Designing a minibinder for an alphaproteobacterial globin

Target, a globin domain-containing protein from Alphaproteobacteria: MTPEQVDLVRTSFDAMWPIRRDLADLCYNRFVELAPDARQMFGGDTEKQRKKVLDMITALVASLDERPMFQSLIAISGHKHAILGVQPSHFVAMGEALMWSFERQFGASFTPELRESWHTLYATAQNEMLRATGRHSSF

Starting binder, 68 residues: NREINLAAALIGYNAGAEVDDSLGLTFPKTIRAMALAFRLAVAHIEKKGTFTQDDYDDLKADIKREMQ

Co-folded model of the target and the binder:
């Protein structure tokens, strides 16, 4: 990610921080619409899963200037997803749900540059998680 | 060191989130709390070789003090 993309991600996440829990709800609900089988994989406690998604995104953003932390969080998360049997299609669905939730929340303020910045973060995290599990998919 | 970074990343993630839950931090303070917790955990484990529950509780107290 470029310094400009990092700034866009941080500035946008700062703007949504007061409503972060509602945004996490929108994202998770969309995710299970796109991937209904994923509900069973995460144990059914929706509130706990929404908090886990929010906390992981926050930690990834916090570690953008701490490469050893970023790489370690990715490795931990990748191992957990492999244990749960998460498939590449679930990562695609979560990425789509995340982008949809931002578009709904920000409207016109979710510019192409901001979307690309968040997509780059998510795609980096997804690719490294899949690589760590040995389930790399070609793009 | 990979194993130290893995342990410290988990500590930083959990400690930062718990301090935010406790104090209601702003976004800039939350991300600083997580990064600071990571760096302090790395330094502690490199020096002592271990990280106990008491160490974790002390770390959170230090982070809370820094964020106020």
């Amino acid at each position: 990610m470029t310094p400009e993309q990092v700034d866009l991600v941080r500035t946008s996440f700062d703007a949504m921080w007061p409503i972060r829990r509602d945004l996490a709800d929108l994202c998770y609900n969309r995710f299970v619409e796109l991937a209904p089988d994923a509900r069973q994989m995460f144990g059914g406690d929706t509130e706990k899963q929404r908090k886990k998604v929010l906390d992981m995104i926050t930690a990834l953003v916090a570690s953008l200037d701490e490469r050893p932390m970023f790489q370690s969080l990715i490795a931990i998360s990748g191992h957990k997803h492999a244990i749960l049997g998460v498939q590449p299609s679930h990562f695609v669905a979560m990425g789509e749900a995340l982008m949809w939730s931002f578009e709904r929340q920000f409207g016109a303020s979710f510019t192409p540059e901001l979307r690309e910045s968040w997509h780059t973060l998510y795609a980096t995290a997804q690719n490294e998680m899949l690589r760590a599990t040995g389930r790399h998919s070609s793009f | 060191n990979r194993e130290i970074n893995l342990a410290a990343a988990l500590i930083g993630y959990n400690a930062g989130a718990e301090v935010d839950d406790s104090l209601g931090l702003t976004f800039p303070k939350t991300i600083r709390a997580m990064a600071l917790a990571f760096r302090l955990a790395v330094a502690h484990i490199e020096k002592k070789g271990t990280f106990t529950q008491d160490d974790y509780d002390d770390l959170k107290a230090d982070i809370k003090r820094e964020m106020q």

The site is mostly helical. The target offers nonpolar surface at F13, W17, V61, A62, P68 and M69, among charged residues such as R20, K51, D55 and E66. The binder meets it with helices 1 and 2 and the loop between them.

All structures and effects on binding here are computed, drawn from a model's assessment of the predicted interface rather than from measurement. Each variant is compared with the parent sequence, meaning the best design so far, and every swap is in the binder.

Q: What does D21W, in helix 1, do?

A: Computed binding goes down sharply. The aspartate forms a salt bridge with target K51, whereas the tryptophan lies against target R21 and K51 and hydrogen-bonds to target D55. These contacts apparently cannot replace a negative charge beside basic residues.

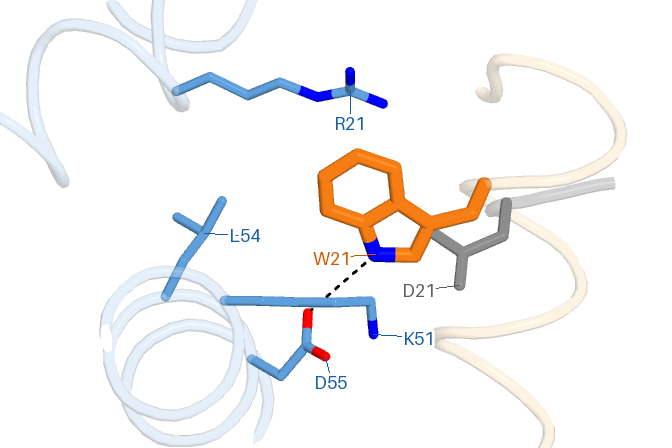
D21W with target R21, K51, L54 and D55, showing the old side chain in gray, the new one in orange and target residues in blue. The close-ups each come from a single predicted structure, whose polar contacts are dashed; some don't hold up in repeat predictions, and the text doesn't count them.

Q: How does F27H, near the start of helix 2, fare?

A: It is a far poorer predicted binder. The phenylalanine nestles among target R10, F13, D14, W17 and V61, while the histidine variant cannot be placed reliably. A smaller, more polar ring probably suits this partly nonpolar patch badly.

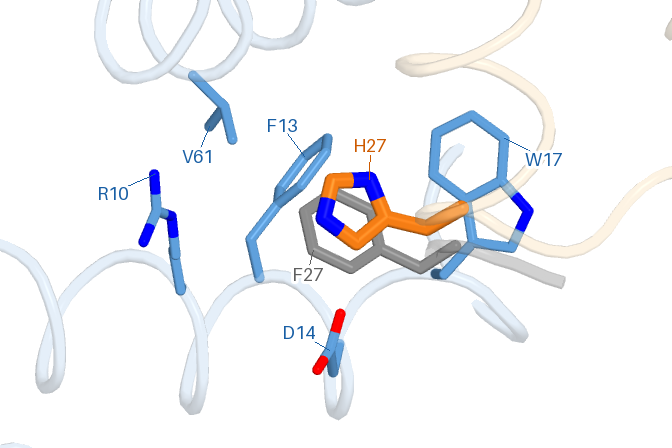
F27H with target R10, F13, D14, W17 and V61.

Q: What follows from F27Y, which adds a hydroxyl to the ring?

A: The modelled interaction gets much weaker. Tyrosine still touches target F13, D14, W17 and V61 and adds a hydrogen bond to the backbone of target R10, while binder I31 reaches target V61. The contacts do not explain the drop, though burying a hydroxyl may be costly.

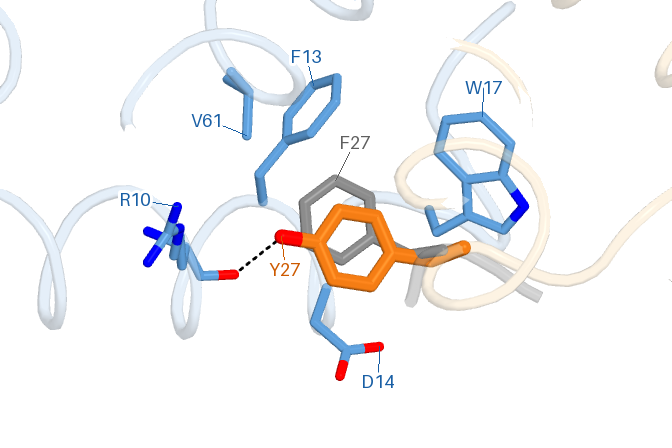
F27Y beside target R10, F13, D14, W17 and V61.

Q: Where does F27N leave the design?

A: It comes out far behind in the prediction. With a short polar amide replacing the ring, no dependable arrangement emerges, plausibly because the nonpolar contact with target F13, W17 and V61 is hard to replace.

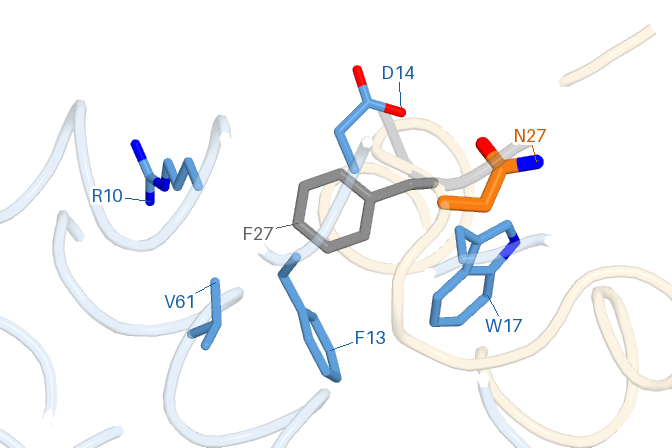
F27N laid onto the earlier design's pose, with target R10, F13, D14, W17 and V61.

Q: What is the effect of I31A, one turn along helix 2?

A: Computed binding goes up, and this variant becomes the parent sequence. Isoleucine touches target R10 and A62, and alanine keeps only A62. Nearby contacts rearrange: binder F27 trades target R10 for T58, binder A17 gains target D55, and binder F38 gains target E66. Meanwhile binder L6 loses target I76, and binder M34 loses target A62. The smaller side chain may let the helices settle more comfortably.

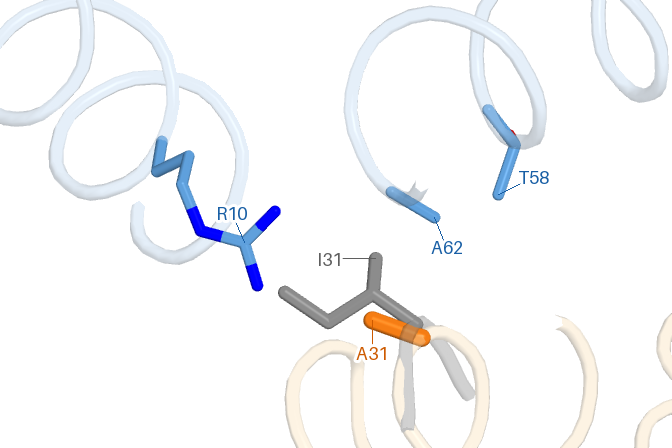
I31A with target R10, T58 and A62.

Q: With I31A carried forward, what does F38L in helix 2 do?

A: The variant is expected to be a much weaker binder. The phenylalanine rests against target E66, P68 and M69, but with leucine the placement is uncertain. Leucine is also hydrophobic, so the ring's size or flat shape seems to matter.

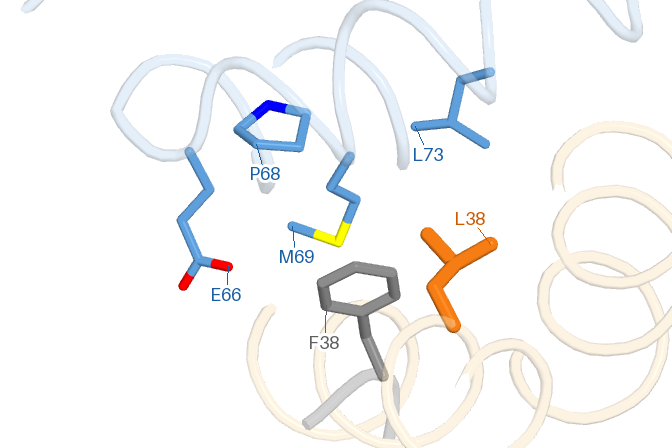
F38L with target E66, P68, M69 and L73.

Q: How does F27A compare with the parent sequence?

A: It falls far behind in the prediction. In the parent sequence the ring now contacts target F13, D14, W17, T58 and V61. A methyl group presumably leaves that space unfilled, and the model finds no convincing fit.

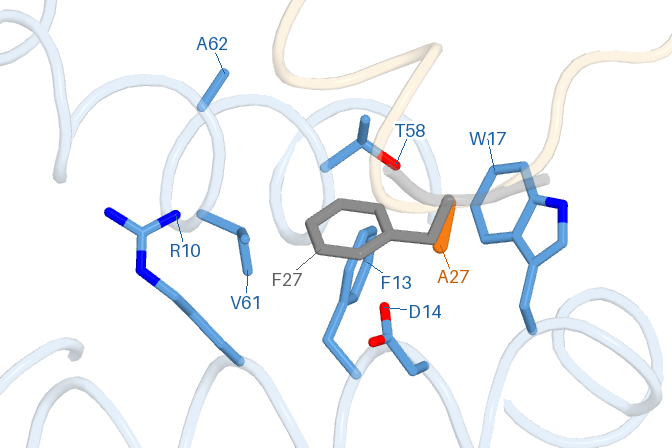
F27A among target residues including F13, W17, T58 and V61.

Q: What happens with S22E, at the end of helix 1?

A: Computed binding stays about the same, and the swap is not kept. Neither serine nor glutamate makes lasting contact with the target, which probably explains why the added charge matters little.

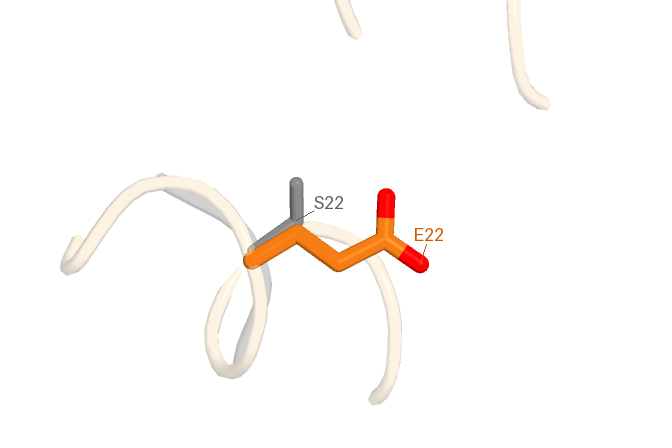
S22E, with no target residue close enough to be drawn.

Q: What does P28N do in helix 2?

A: The variant comes out about level in the prediction, so proline stays. Proline leans on target D14, while asparagine only grazes it, suggesting that this contact contributes little.

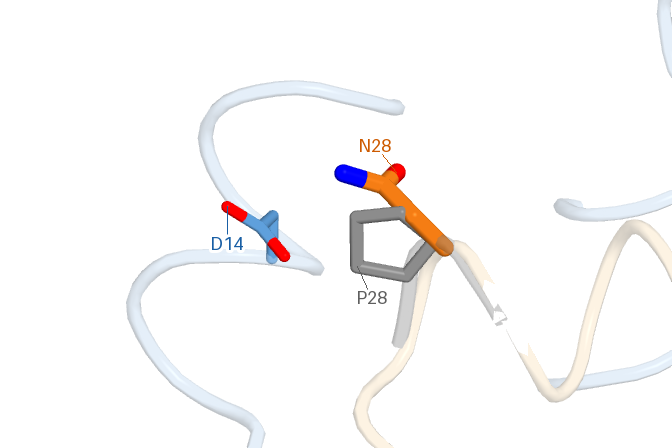
P28N beside target D14.

Q: How does F27H fare when the parent sequence carries I31A?

A: The modelled interaction gets far weaker. Histidine makes a backbone hydrogen bond to target W17 but gives up the phenylalanine's packing. Elsewhere, binder L6, T30 and M34 gain contact with target I76, T58 and A62 respectively, while binder Y13 and A17 lose target M56 and D55. The gains apparently do not offset the lost phenyl ring.

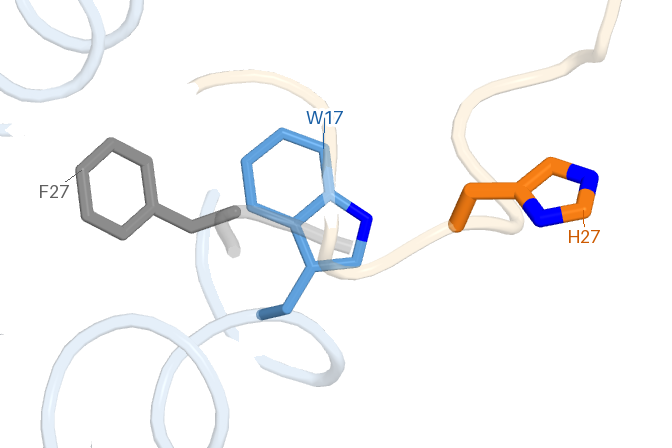
F27H with target W17, the old binder laid onto the new pose.

Q: What comes of D20V in helix 1?

A: This is a poorer predicted binder. The aspartate's salt bridge to target R20 gives way to valine contact with target W17, and binder F27 loses target T58. The charge pair seems worth more than the added nonpolar contact.

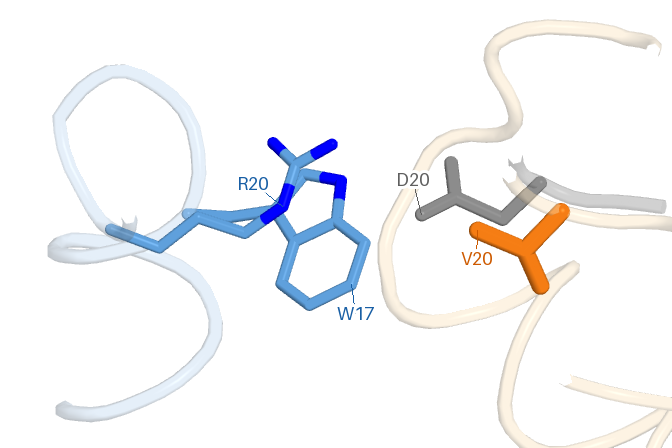
D20V with target W17 and R20.

Q: What about F27R?

A: Computed binding drops steeply. The ring's seat against target F13, W17 and V61 has no trustworthy counterpart with arginine. Although large, arginine is flexible and charged, which is likely a poor match for those residues.

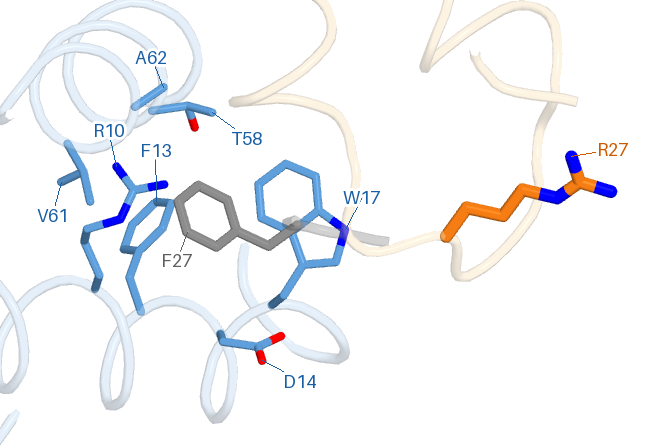
F27R laid onto the earlier design's pose, with target residues including R10, F13, D14, W17 and V61.

Q: What is the result of F27V?

A: A much weaker binder is expected. Valine is nonpolar, yet the model cannot settle on how this variant sits. Its short, branched side chain probably cannot span target F13, W17 and V61 as the ring does.

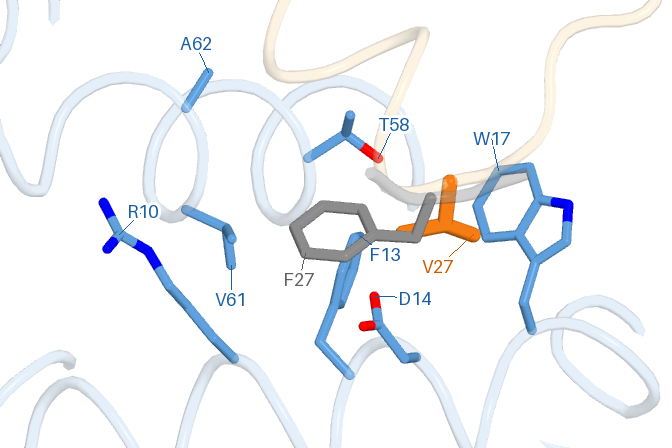
F27V among target residues including F13, W17, T58 and V61.

Q: How does T26M, in the loop between the helices, turn out?

A: It comes out far behind in the prediction. Both side chains only brush target W17, so the direct contacts do not explain the result. Farther away, binder A9 loses target S72 and binder Y13 loses target M56 and L73, while binder L6 gains target I76. Threonine often caps the start of a helix, so it may help position helix 2.

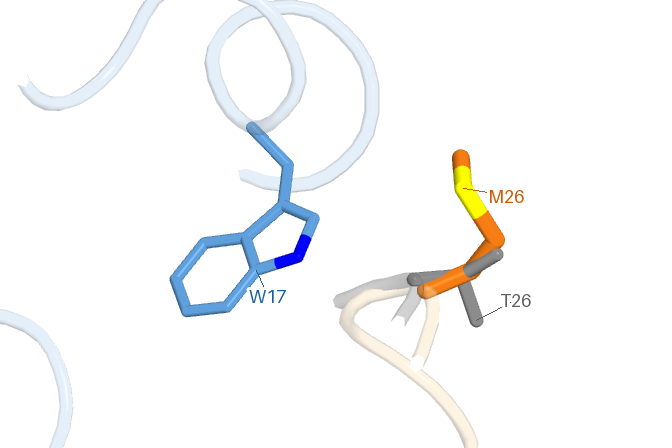
T26M beside target W17.

Q: What does L6E do, early in helix 1?

A: The modelled interaction is essentially unchanged, and leucine stays. Glutamate keeps the leucine's contact with target S72 and adds target I76, while binder A17 loses target D55. This position appears not to need a hydrophobic side chain.

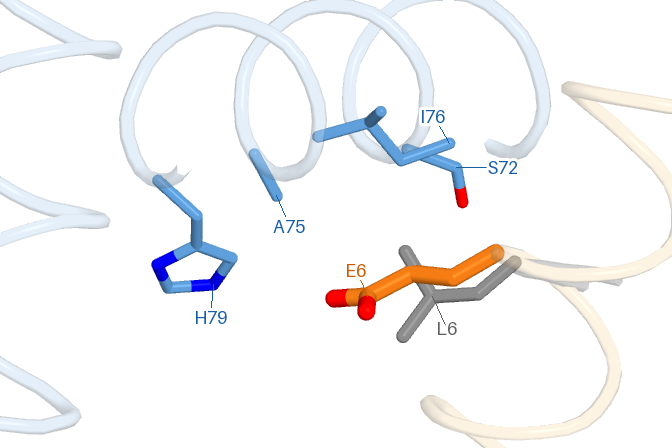
L6E with target S72, A75, I76 and H79.

Q: What is the effect of A35K in helix 2?

A: The variant is a better predicted binder and becomes the parent sequence. Alanine scarcely reaches target E66. Lysine extends along target A62 and E66, hydrogen-bonds to the backbone of that A62 and forms a salt bridge with target D65. These gains seem to outweigh the nearby positive charge of target R10.

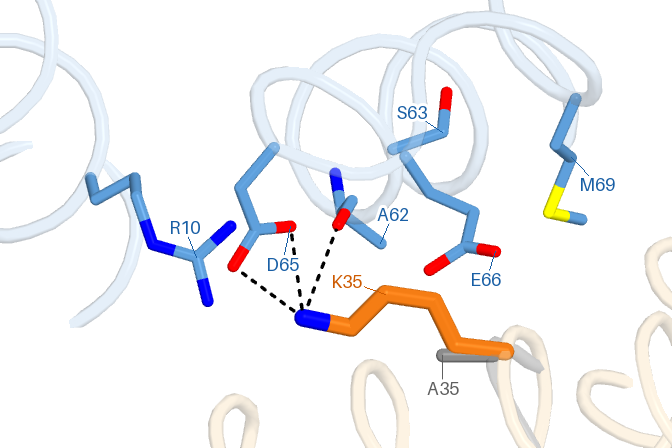
A35K with target residues including R10, A62, D65 and E66.

The best design overall is I31A+A35K, which comes out far ahead of the start in the prediction: NREINLAAALIGYNAGAEVDDSLGLTFPKTARAMKLAFRLAVAHIEKKGTFTQDDYDDLKADIKREMQ

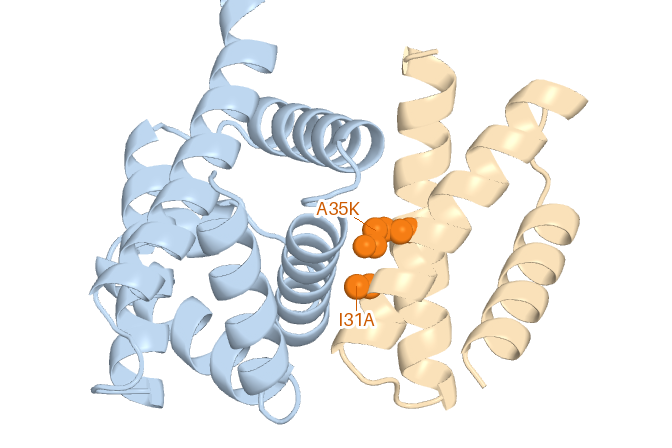
The whole final complex, with the target pale blue, the binder pale orange and the side chains of I31A+A35K as orange spheres.

Against this target, the predictions favor phenylalanine at binder position 27, facing target F13, W17 and V61, and at position 38, facing target P68 and M69. Around these they favor complementary charges: binder D20 with target R20, binder D21 with target K51, and binder K35 with target D65. They also prefer a small alanine at binder position 31, against target A62, and threonine over methionine at loop position 26.

The swaps to avoid are those that replace binder F27, even with tyrosine, shrink binder F38 to leucine, or trade the aspartates at binder positions 20 and 21 for hydrophobic residues. Binder positions 6, 22 and 28 each tolerate the one swap tried, with no clear change in computed binding.